Interviewer: What surface does the binder cover on this target, the ribonuclease P protein component from the Patescibacteria group?

The target sequence: MLPRHHRLPLRFFRHQLQKSGRSISTLDLTLYYGSRESPESPSRLAIIISKKLIPSAVKRNLFRRQLQHHLHSLLPTIPVGYDFLILPKPSSLHLNFDQQRESLEKLFSKINTD

The starting minibinder: DEEAADALDRFFDAFMRGDPQEMFRSLMQIALDDGEPELAERIARLYEENGGRPSRSELFDVLMEALEDQ

This is the structural model for those sequences.
């Protein structure tokens, strides 16, 4: 579970994405991100899982919590000062718990922070 | 018929490049895929009321409001 100050309220994402938005895609995941006003601000993250991808709300919430667990453990390595939106793709549904973490690590390793 | 992640990716990609026509198409696909007829009607009305040229901000906010009910 992510701490409150690392949770991205979706209504705030439009401005960041419009101003400085970038995207990265892997086989399993797509990441949209933009800089926060202050580069020292804690990064905030959200996960959108469509009903088409996982129709069951119970399973969708379980999958979201699994990914949030990994994001919490990866926070020390994730760049500070960004808002992140993560979209799982169908292939991510076949990943076991450890593979989910590896997939997220790979995703964030592609970010160009310069 | 498109994958759900594909329609969401198309929507956000279109937002970043300033393509509200693709945002409209992808948002409508999301509403239909999710079985949300009231959302689909709202999107269609927004399109008609703006002469087929709704702003990307309006389309973006419609999706965000729909997703915050999850």
């Amino acid at each position: 579970m992510l701490p409150r100050h690392h949770r991205l309220p979706l209504r705030f994402f439009r401005h960041q994405l419009q101003k400085s938005g970038r995207s990265i895609s892997t086989l399993d995941l797509t990441l949209y991100y933009g800089s926060r006003e202050s580069p020292e601000s804690p990064s905030r993250l959200a996960i959108i899982i469509s009903k088409k991808l996982i129709p069951s709300a119970v399973k969708r919430n379980l999958f979201r919590r699994q990914l949030q667990h990994h994001l919490h453990s990866l926070l020390p390595t994730i760049p500070v000062g960004y808002d992140f939106l993560i979209l799982p793709k169908p292939s991510s549904l076949h990943l076991n718990f450890d593979q989910q973490r590896e997939s997220l690590e790979k995703l964030f390793s592609k970010i160009n922070t310069d | 018929d498109e994958e759900a992640a594909d329609a969401l990716d198309r929507f956000f990609d279109a937002f970043m490049r300033g393509d509200p026509q693709e945002m409209f198409r992808s948002l409508m696909q999301i509403a239909l895929d999710d079985g949300e007829p009231e959302l689909a009607e709202r999107i269609a009305r927004l399109y008609e009321e703006n002469g087929g040229r709704p702003s990307r901000s309006e389309l973006f906010d419609v999706l965000m409001e729909a997703l915050e009910d999850q």

Designer: It covers a patch of strands and neighbouring helix, where the target's L10, F13, L17, Y32, I48, L85 and L87 lie among basic residues such as R11, R14, K51 and K52. The binder mainly uses its first and fourth helices. All structures and outcomes here are model predictions, untested by experiment.

Interviewer: What does the binder swap M16I do?

Designer: It is predicted to be neutral. Isoleucine, in the first helix, rests against the target's L17, G21, R22 and Y32 just as methionine does, so either hydrophobic shape seems to fit. The starting design remains the incumbent, our running best.

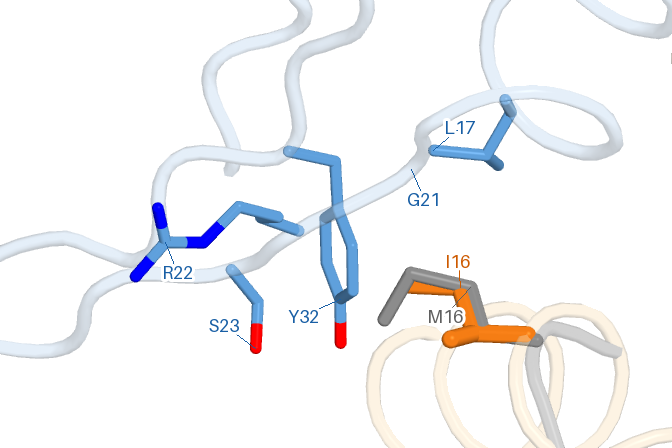
M16I beside target L17, G21, R22, S23 and Y32, with the old side chain gray, the new one orange and target residues blue. These views use one predicted model apiece and draw its polar contacts as dashes; the text goes by what most predictions agree on, which may be fewer bonds.

Interviewer: And R56N?

Designer: That is predicted to weaken binding. The fourth-helix arginine lies against the target's Q18, while asparagine makes no lasting contact, probably for lack of reach.

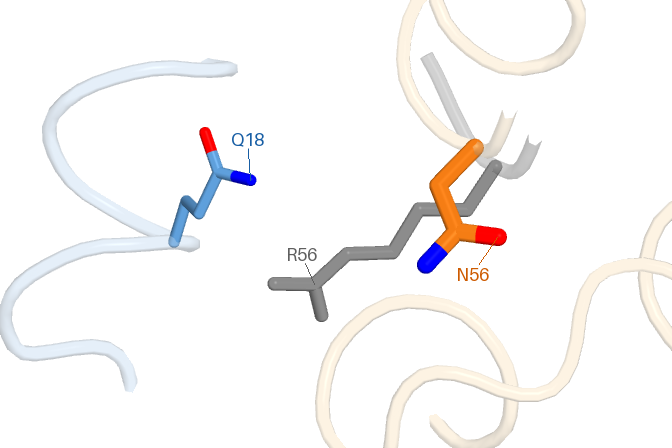
R56N with target Q18.

Interviewer: How does E68S fare?

Designer: The prediction is deleterious. This fourth-helix glutamate leans on the target's L10 and hydrogen-bonds to the backbone of R11. The shorter serine keeps neither interaction.

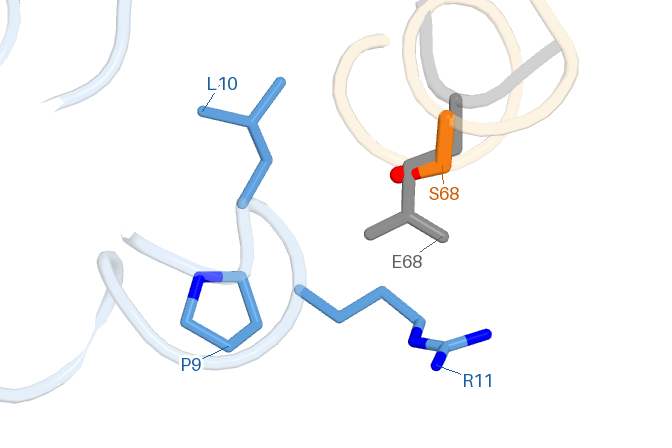
E68S near target P9, L10 and R11.

Interviewer: What about R56K?

Designer: Weaker binding is predicted. Lysine keeps the charge and still meets the target's Q18, so the contacts don't explain the loss. Arginine's broad, flat tip may suit this spot better.

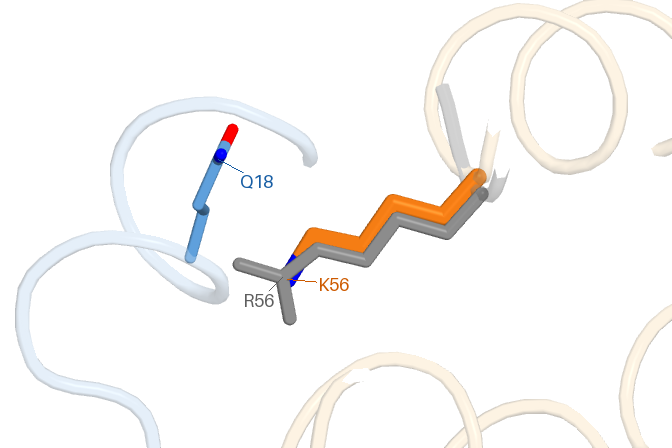
R56K beside target Q18.

Interviewer: What comes of D13N?

Designer: It is predicted to be beneficial, and becomes the incumbent. The first-helix aspartate hydrogen-bonds to and rests on the target's Y32, whereas asparagine only grazes S23 and Y32. Meanwhile the binder's D9 gains a hydrogen bond to Y32. That rearrangement may contribute, but the cause is unclear.

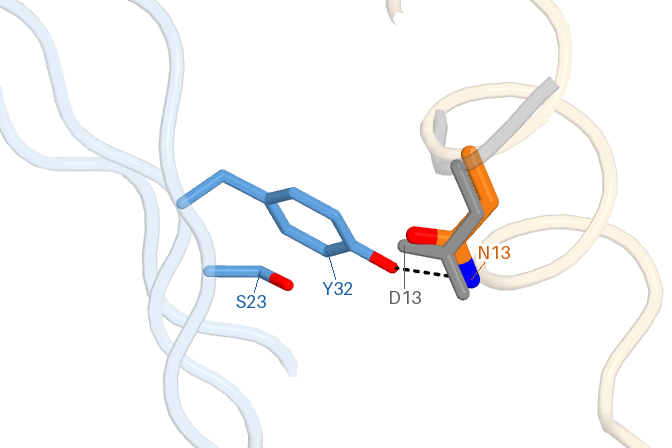
D13N with target S23 and Y32.

Interviewer: And N13F, on that new incumbent?

Designer: The predicted effect is neutral, so asparagine stays. Phenylalanine likewise just brushes the target's S23 and Y32, suggesting little for a ring to grip. Elsewhere, the binder's M16 picks up target S23, while its F60 loses target L17.

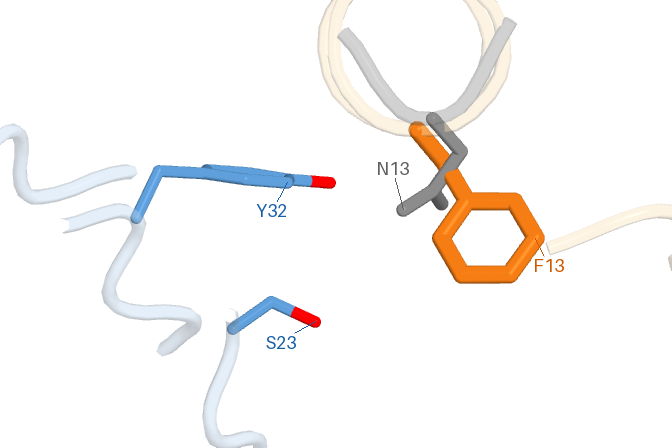
N13F near target S23 and Y32.

Interviewer: Where does E68F land?

Designer: It is predicted to weaken binding greatly. In the incumbent, glutamate rests on the target's L10, hydrogen-bonds to the backbone of L10 and R11, and forms a salt bridge with R11. Phenylalanine cannot supply those polar bonds and finds no stable contact. The binder's F60, D61 and L67 also lose contacts, as though the fourth helix loosens.

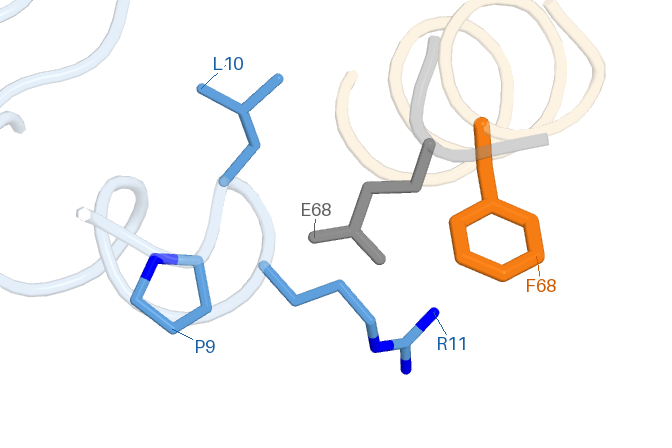
E68F alongside target P9, L10 and R11.

Interviewer: What happens with F15D?

Designer: It is predicted to be strongly deleterious. The first-helix phenylalanine lies across the target's R14, L17 and Q18, and with aspartate the binder has no reliable placement. A small charged group presumably cannot replace that broad nonpolar face.

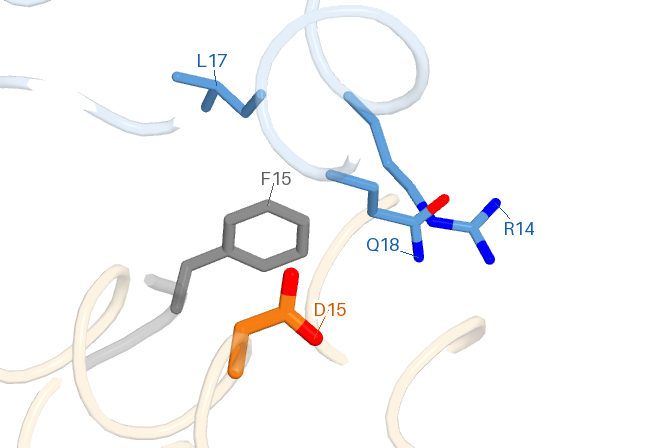
F15D with target R14, L17 and Q18.

Interviewer: And F15H?

Designer: Predicted binding is much weaker, again without a trustworthy pose. Histidine offers the target's R14, L17 and Q18 a smaller, more polar ring, which suggests that size and hydrophobicity matter beyond aromaticity.

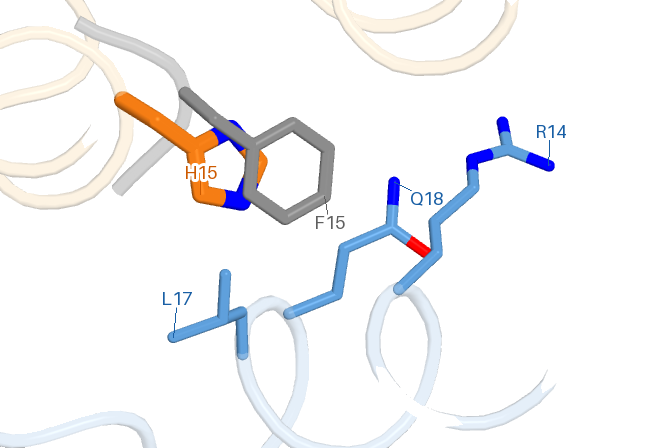
F15H beside target R14, L17 and Q18.

Interviewer: What does L8V bring?

Designer: A large predicted weakening. Leucine in the first helix reaches the target's I48 and S50. Valine touches L87 instead, and the binder's F12 gains target L17. The shorter side chain may make the helix settle less favorably.

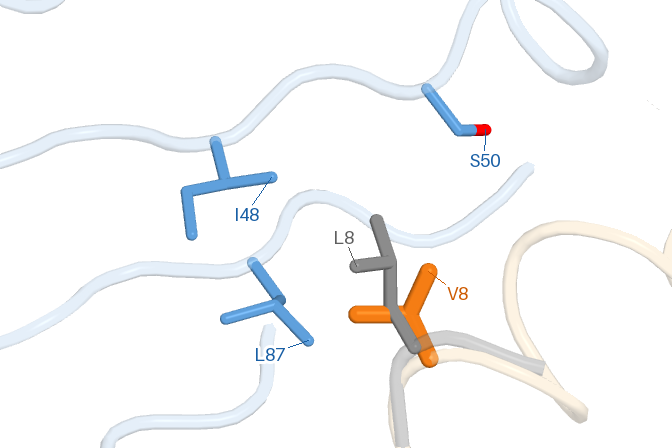
L8V among target I48, S50 and L87.

Interviewer: How about M16A?

Designer: This is predicted to be highly deleterious. Methionine spans the target's L17, G21, R22 and Y32, while alanine yields no dependable pose. Since isoleucine is tolerated, the likely requirement is hydrophobic bulk.

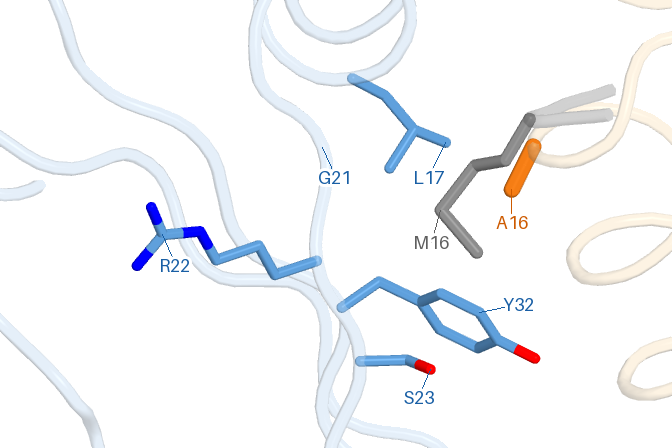
M16A with target L17, G21, R22, S23 and Y32.

Interviewer: What is the outcome for L8N?

Designer: Binding is predicted to weaken sharply, and the binder's position becomes uncertain. Asparagine is near leucine in size but polar, probably a poor match for the target's I48. Taken with valine, this points to a need for both reach and nonpolar character.

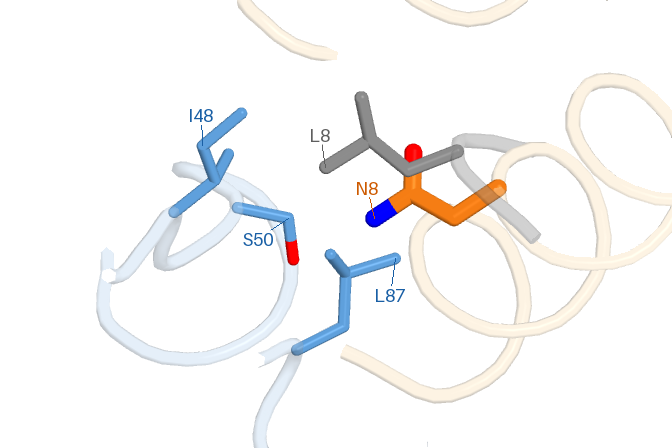
L8N laid onto the earlier design's pose, with target I48, S50 and L87.

Interviewer: And the round with D61T?

Designer: It comes out deleterious in the predictions. The fourth-helix aspartate sits against the target's R14 and forms a salt bridge with it. Uncharged threonine holds no persistent contact, and the binder's E68 loses its bond to the target's L10 backbone. The charge pair plausibly steadies this helix.

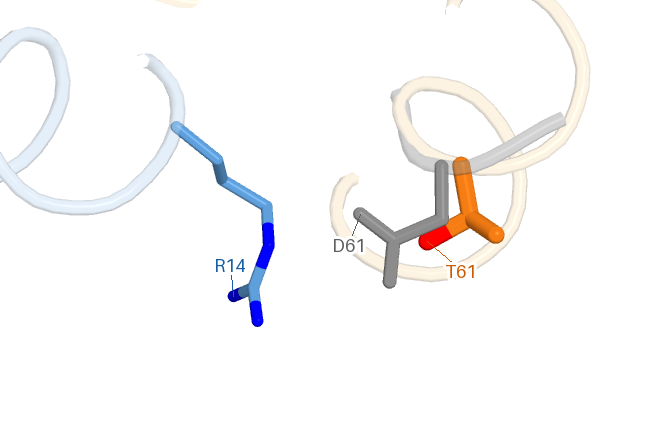
D61T beside target R14.

Interviewer: What does N13E do?

Designer: It is predicted to be neutral, leaving the incumbent in place. Glutamate rests on the target's Y32, which asparagine only skims. Since an acid does about as well here, charge removal alone is unlikely to explain the D13N gain.

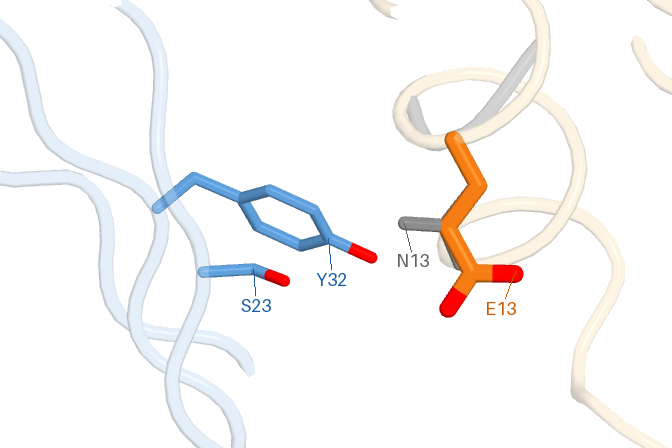
N13E near target S23 and Y32.

Interviewer: How does Q70L turn out?

Designer: The swap is predicted to weaken binding. Glutamine, at the binder's tail, only glances off the target's R60, and leucine makes no consistent contact. So faint an interaction leaves the loss largely unexplained.

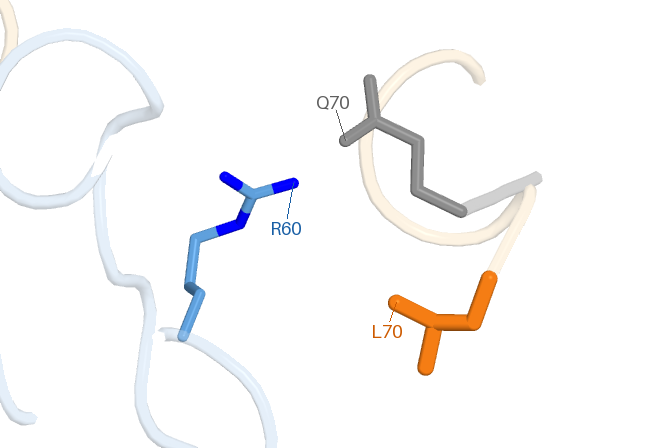
Q70L with target R60.

Interviewer: And D9V?

Designer: It is predicted to strengthen binding, and becomes the incumbent. Valine keeps this first-helix position's backbone hydrogen bond with the target's Y32 but drops aspartate's additional bond to it. That bond therefore looks dispensable. Perhaps an uncharged side chain is easier to accommodate beside the strands, though no new contact accounts for the gain.

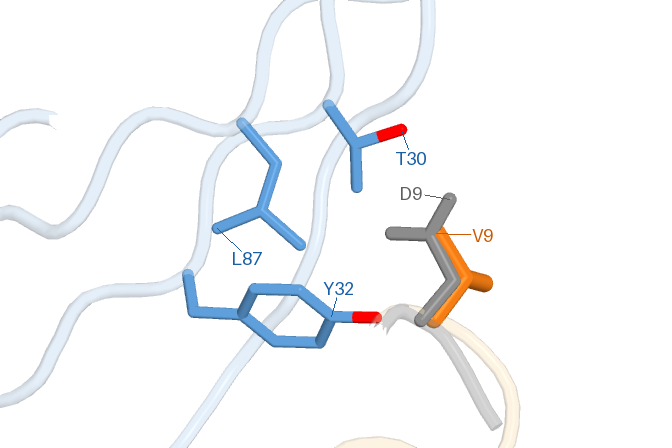
D9V alongside target T30, Y32 and L87.

Interviewer: Which design is best overall?

Designer: D13N+D9V, which is predicted to bind more strongly than the start and has a confidently modelled interface. In this model, N13 does rest on the target's Y32 and hydrogen-bonds to it.

The final sequence: DEEAADALVRFFNAFMRGDPQEMFRSLMQIALDDGEPELAERIARLYEENGGRPSRSELFDVLMEALEDQ

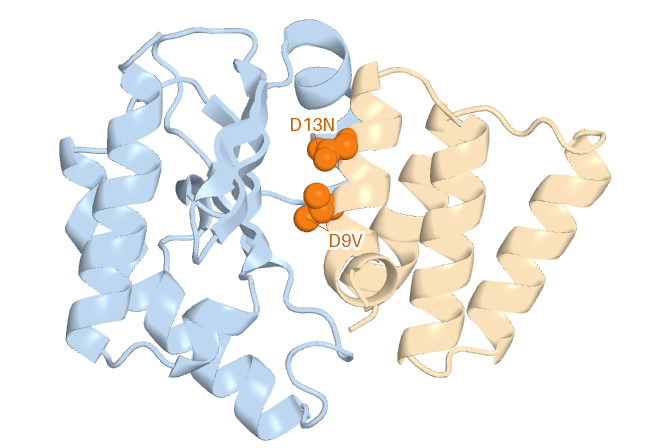
The final complex, with the target pale blue, the binder pale orange and the D13N and D9V side chains as orange spheres.

Interviewer: So what does this target want from a binder?

Designer: The predictions favor substantial hydrophobic side chains on the binder's first helix: leucine at 8, phenylalanine at 15, and methionine or isoleucine at 16. Shrinking these or making them polar is costly. Valine is preferred to aspartate at 9, while 13 accepts asparagine, glutamate or phenylalanine, with aspartate less favored.

On the fourth helix, they favor acids facing the target's arginines, D61 with R14 and E68 with R11, plus the binder's R56 against target Q18. Avoid neutralizing those acids, replacing R56 with lysine or asparagine, or putting leucine in place of Q70.

The binder's F12, F60, M64 and L67 add nonpolar packing, and its D33 and E36 pair with the target's K52 and K51, though no swap probes them. Overall, the models favor a well-filled hydrophobic center with acidic partners for the target's basic rim.